Lab notes on an antibody Fv against a putative quinol monooxygenase

The surface covered by the binder is mostly helical. One stretch of the target, R14 to R34, offers small residues (S17, A21, A22, A24) beside the acidic pair E25 and E26. A second, A70 to Y84, brings K72, Q73, Y75, Q78, E79 and T82. The target is a putative quinol monooxygenase from uncultured Oscillibacter sp., and the binder is an antibody Fv with a heavy and a light chain. Everything here, structures and outcomes alike, was computed by a model that scores interfaces; nothing was measured. Residues are numbered sequentially along each chain, not by an antibody scheme.

Target sequence: MIILHVSYTLKDPRQRSFFCAALAEEGVLSATRREEGCREYRLFFPADREEEAFLLEIWDDPVSMAAHKATKQFYRLQELKTGYVLATAVKKYELPGIAH

Starting design, the first baseline: VH: QVQLQQPGAELVRPGASVKLSCKASGYTSRFPALNWFKQRPDQGLEWIGRIYTKFDLTHYNQKFKDKAILTVDRSSSTAYMQLSSLTSEDSAVYYCTRTEYDLQTDKITDYWGQGTSVTVSS VL: DVVMTQTPLSLPVSLGDQASISCRSSQTRNPNFPFLNFHWYLQKPGQSPKLLIYKVSNRDSGVPDRFSGSGSGTDFTLKISRVEAEDLGVYFCSQGLFPPHTFGGGTKLEIK

In the starting model the heavy chain covered the first stretch with A33, Y52, F55, L57 and H59, while L103 reached V28 and Q73 and D106 met K72. The light chain covered the second stretch with F33, L97 and F98.

The first variant paired heavy D56G, in CDR-H2, with light F33Y, in CDR-L1. It ranked far lower, and the baseline stayed. D56 had made no steady contact, whereas F33 had packed against target Q78 and T82. The model found no clear placement for the variant, so its new contacts cannot be read. The hydroxyl added by tyrosine may have suited that packing poorly, but the glycine was not tested apart from it.

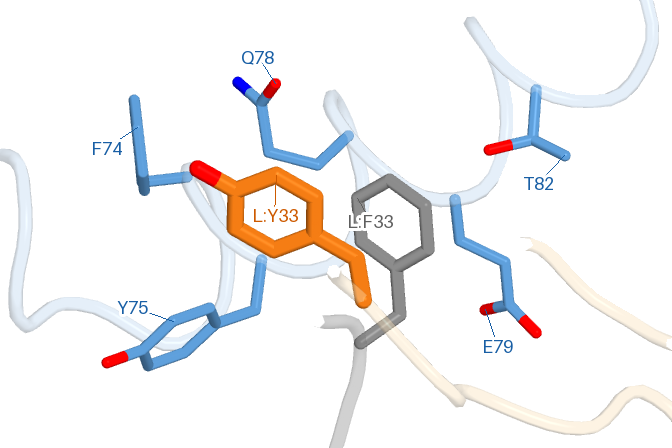
Close-up of light F33Y near target F74, Y75, Q78, E79 and T82, with the old side chain gray, the new one orange and the target's residues blue. Each close-up shows one of several predicted models, with close polar atoms joined by dashes; a bond that most other predictions lack is treated as absent in the text.

Next came a single substitution in CDR-H2, heavy Y52E. The modelled interaction became far weaker, and the baseline was kept. Y52 had packed on target A21, A22 and E25; with glutamate the model lost a clear pose. A likely reason is charge, since this put an acid where the target already presents E25.

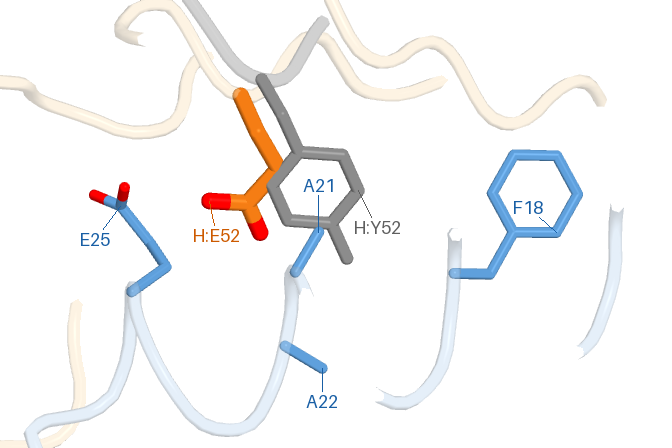
Close-up of heavy Y52E, laid onto the earlier design's pose, with target F18, A21, A22 and E25.

Heavy K54R, in CDR-H2, was then combined with light L97V, in CDR-L3. The pair ranked higher and became the new baseline. K54 had made no steady contact, while R54 lightly touched target A24 and E25. At light 97 the packing moved from E79 to T82. Arginine's positive charge near E25 may have helped, though the two substitutions were not separated.

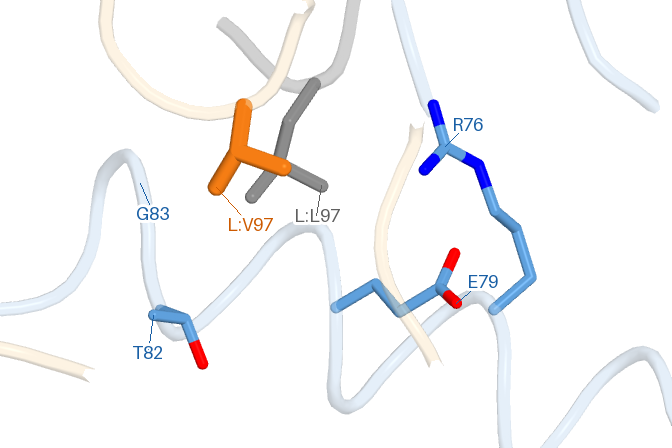
Close-up of light L97V with target R76, E79, T82 and G83.

On that baseline, heavy P32A in CDR-H1 was joined by heavy D106E in CDR-H3. This variant ranked lower and was set aside. Residue 32 only grazed target E25 before and after. D106 had both packed on K72 and formed a salt bridge with it; E106 kept the salt bridge but not the packing. Light F33 gained packing on E79, while heavy Y52 lost A22. The longer acid may have fitted less closely against K72, but the alanine could have contributed too.

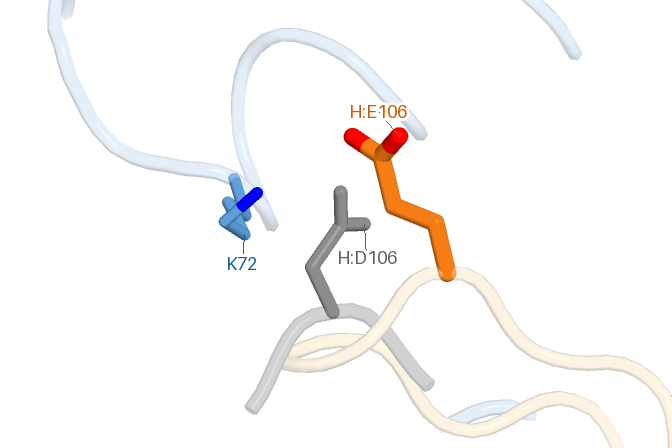
Close-up of heavy D106E with target K72.

Heavy R30H, in CDR-H1, and light L36E, in CDR-L1, were tried together. The ranking was essentially unchanged, so the baseline stood. R30's salt bridge with target E25 gave way to a hydrogen bond from H30, while R54 gained a salt bridge to the same glutamate. Light 36 stayed at the margin, just reaching E79, and light V97 lost its packing on T82. The new R54 contact may have offset the loss at position 30.

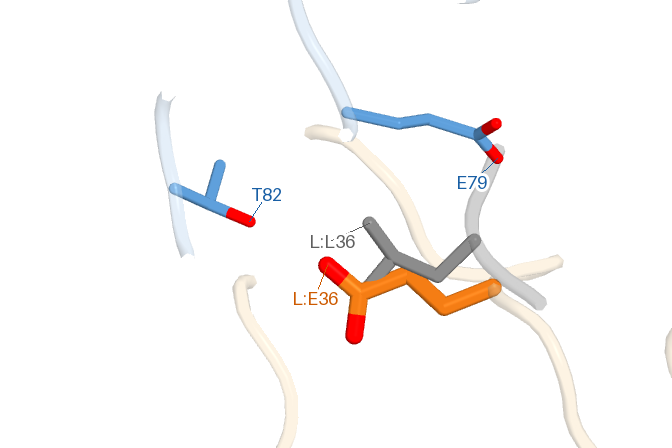
Close-up of light L36E with target E79 and T82.

Heavy R54Y was tested alone. It ranked far lower, and R54 was retained. The arginine had made only slight contact with target A24 and E25, and no clear pose emerged with tyrosine. Losing a positive charge beside E25 is a plausible cause, but such slight contacts do not account for the size of the drop.

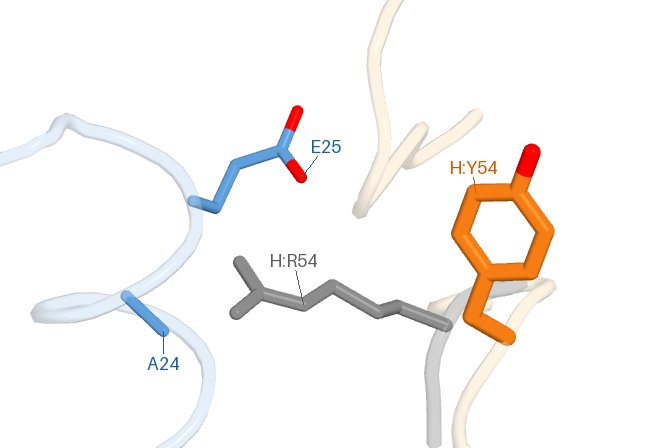
Close-up of heavy R54Y with target A24 and E25.

Heavy P32N, in CDR-H1, and light R29I, in CDR-L1, followed as a pair. The modelled interaction weakened greatly, and neither was carried forward. P32 had grazed target E25, and R29 had lightly touched T82, V85 and L86. The variant had no clear pose, and the modest earlier contacts do not explain so large a fall or show which substitution caused it.

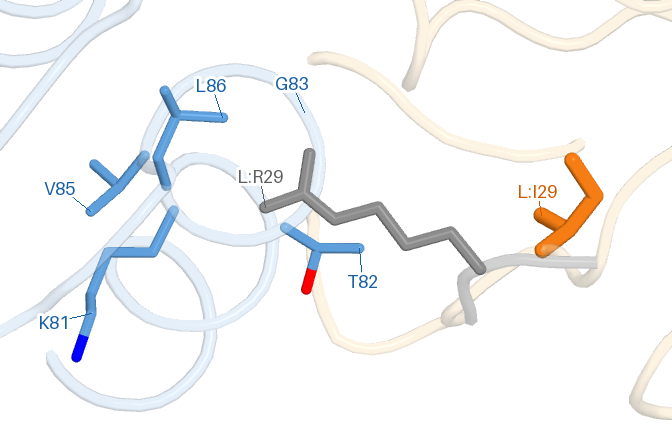
Close-up of light R29I, laid onto the earlier design's pose, with target K81, T82, G83, V85 and L86.

At the centre of CDR-H3, heavy L103Y was made alone. It ranked far higher and became the new baseline. L103 had packed on target V28 and Q73; Y103 packed on G27, V28, A31, K72, Q73 and R76, touching both stretches of the site. Heavy H59 also gained a hydrogen bond to Y84, and light F35 packed on K72, while light V97 lost T82. The larger aromatic side chain probably filled the space between the two stretches better.

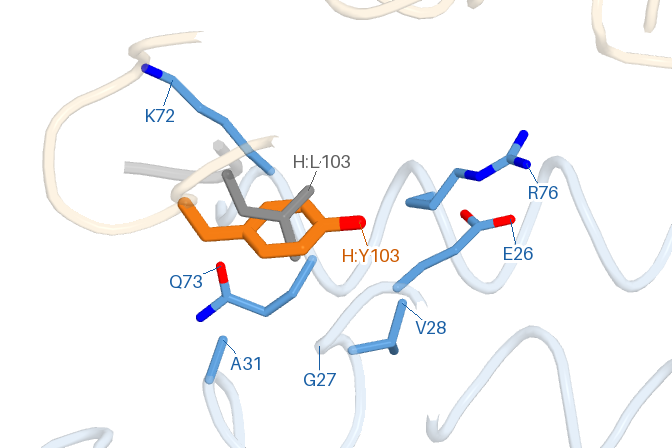
Close-up of heavy L103Y with target E26, G27, V28, A31, K72, Q73 and R76.

Heavy F55T, in CDR-H2, was then combined with heavy Y103I. This variant ranked far lower, leaving the baseline in place. F55 had packed on target A21 and A24, and Y103 had its broad set of contacts. The model gave no clear pose for the replacements. Both substitutions removed an aromatic ring from a packed position, which probably hurt, but their shares cannot be divided.

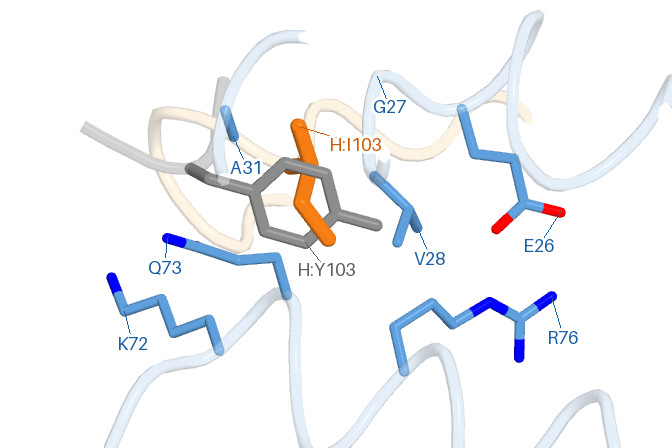
Close-up of heavy Y103I with target E26, G27, V28, A31, K72, Q73 and R76.

Heavy L57H, in CDR-H2, was paired with light R29F, in CDR-L1. The pair was predicted to hurt badly and was dropped. H57 kept packing on target F18 but lost S17. R29, which in this baseline formed a salt bridge with E79, was replaced by a phenylalanine with no steady contact. Heavy A33 lost its packing on E25, heavy R98 its salt bridge there, and the backbone of heavy T58 its hydrogen bond to R14. Y103 gained a hydrogen bond to the backbone of E26. The lost charge pairing may explain part of the decline.

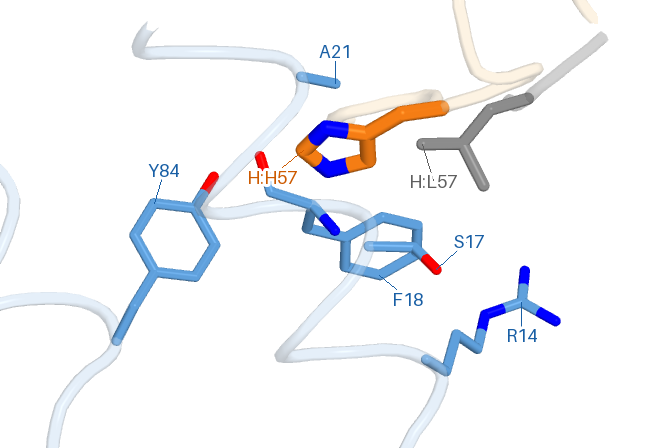
Close-up of heavy L57H with target R14, S17, F18, A21 and Y84.

Two CDR-H2 substitutions came next, heavy Y52I and heavy T58M. Together they ranked far lower, so the baseline held. I52 packed only on target E25, without the A21 and A22 contacts of Y52. At position 58 the backbone hydrogen bond to R14 persisted. Heavy H59 lost its bond to Y84, and light F35 its packing on K72 and Y75. Isoleucine probably covered too little surface, although T58M was present as well.

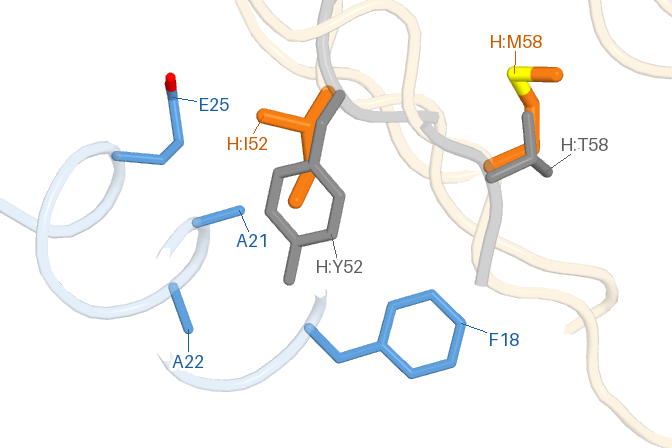
Close-up of heavy Y52I and heavy T58M with target F18, A21, A22 and E25.

Heavy L57W, heavy R98I and heavy Y103Q were made together. The variant ranked far lower and was not adopted. In the baseline, L57 packed on target S17 and F18, R98 formed a salt bridge with E25, and Y103 packed across both stretches. No clear pose came back. Losing the R98 charge and the Y103 ring could each have hurt; the test cannot say which mattered more.

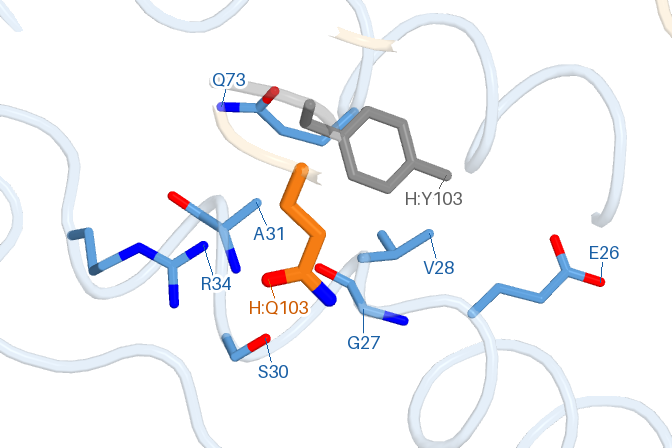
Close-up of heavy Y103Q, laid onto the earlier design's pose, with target E26, G27, V28, S30, A31, R34 and Q73.

Heavy Y52F was combined with light V97L. This pair ranked lower, and the baseline was unchanged. F52 still packed on target A21, A22 and E25, and L97 on E79, as their predecessors had. Elsewhere, Y103 gained a hydrogen bond to the backbone of E26, but H59 lost its bond to Y84, light P34 its packing on Y75, and the backbone of light N37 its bond to E79. The missing tyrosine hydroxyl may matter, though the direct contacts do not show how.

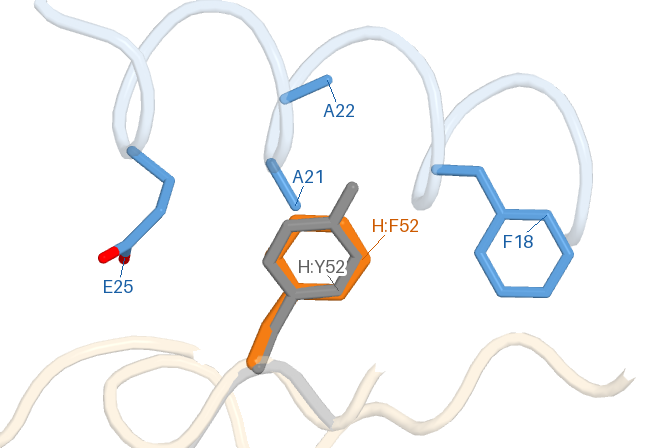
Close-up of heavy Y52F with target F18, A21, A22 and E25.

Three light-chain substitutions were then made at once: P34K and L36P in CDR-L1, and V97L in CDR-L3. The variant ranked higher and became the new baseline. K34 packed on target Y75 as P34 had, and P36 still only brushed E79. L97 kept its packing on E79 and added a backbone hydrogen bond to R76. N37 gained packing and a hydrogen bond to E79, and F98 packed on G83. The closer hold on E79 may underlie the gain, but no single substitution can claim it.

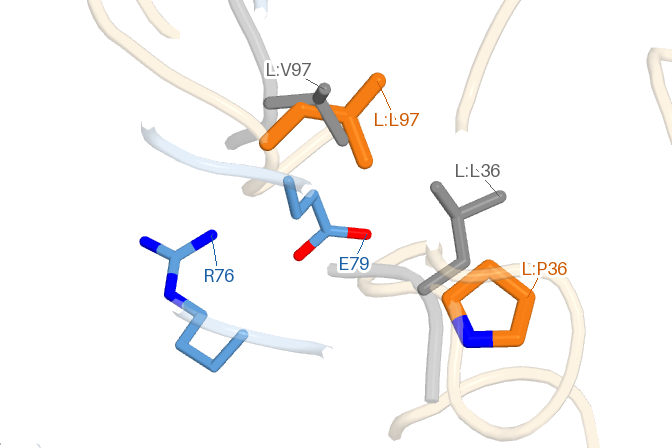
Close-up of light V97L and light L36P with target R76 and E79.

Heavy Y52R was tried with light P31K and light N37I, both in CDR-L1. The modelled interaction became far weaker, and the baseline remained. R52 kept the packing on target A21, A22 and E25 and added salt bridges to E25 and E26. K31 lost the packing on Q78, while I37 merely skimmed R76 and E79 in place of N37's hydrogen bonds. Isoleucine's side chain cannot hydrogen-bond, which may have outweighed the new charge pairs.

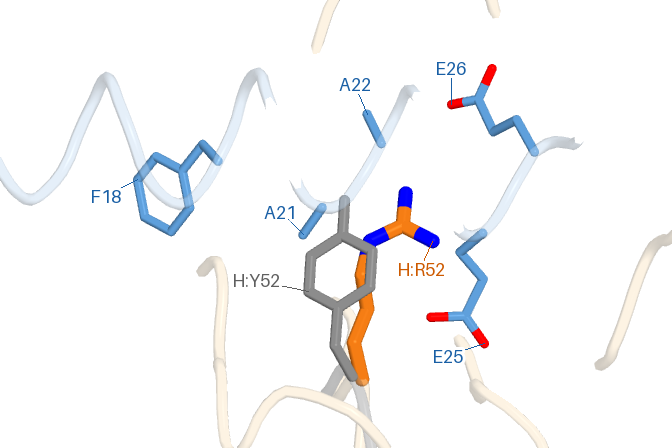
Close-up of heavy Y52R with target F18, A21, A22, E25 and E26.

Heavy D106G was combined with light K34V and light F98T. The variant ranked lower and was not kept. G106 lost the salt bridge and packing on target K72, V34 lost Y75, and T98 kept only a faint touch on G83. Heavy Y101 gained packing on E26 and Y103 a hydrogen bond to its backbone, while light N37 lost its bonds to E79. Three smaller side chains probably left the interface less well filled, without showing which loss counted most.

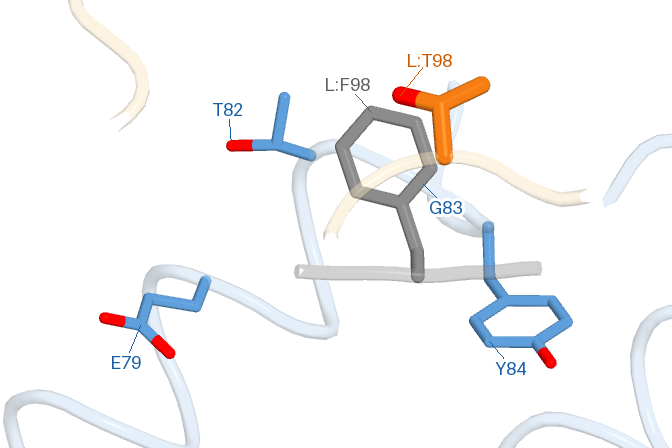
Close-up of light F98T with target E79, T82, G83 and Y84.

The best design overall was therefore the one carrying heavy K54R and L103Y with light P34K and L36P. Light 97 had gone from leucine to valine and back. It ranked far above the starting design.

Final design: VH: QVQLQQPGAELVRPGASVKLSCKASGYTSRFPALNWFKQRPDQGLEWIGRIYTRFDLTHYNQKFKDKAILTVDRSSSTAYMQLSSLTSEDSAVYYCTRTEYDYQTDKITDYWGQGTSVTVSS VL: DVVMTQTPLSLPVSLGDQASISCRSSQTRNPNFKFPNFHWYLQKPGQSPKLLIYKVSNRDSGVPDRFSGSGSGTDFTLKISRVEAEDLGVYFCSQGLFPPHTFGGGTKLEIK

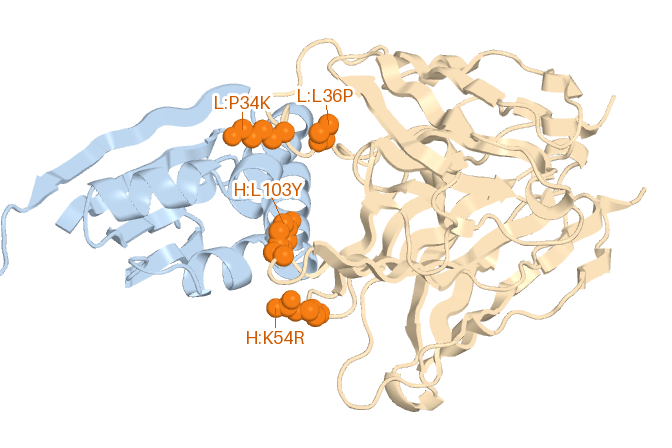
The whole final complex, target pale blue and binder pale orange, with side chains that differ from the start as orange spheres.

Taken together, the predictions favor a binder that fills the space between the target's two stretches and answers its charges. Heavy 103 carries the clearest lesson: tyrosine ranked far above leucine in a direct test, and isoleucine and glutamine fell far behind in combinations. Heavy 52 favors tyrosine over the small alanines near E25. Glutamate failed there alone, while phenylalanine, isoleucine and arginine lost only in company, so those cases are less certain. At heavy 54, a positive side chain is favored near E25, with tyrosine far worse on its own.

Other advice is more tentative. Heavy D106 suits K72, and light N37 suits E79 through hydrogen bonds. Aromatic side chains are favored at heavy 55 and light 98, and leucine at heavy 57, but every change there was tested in company. Light 97 accepted either leucine or valine in variants that ranked higher. The predictions advise against placing an acid at heavy 52, giving up the ring at heavy 103, or trading away polar and charged partners of E25, E79 and K72 without a replacement.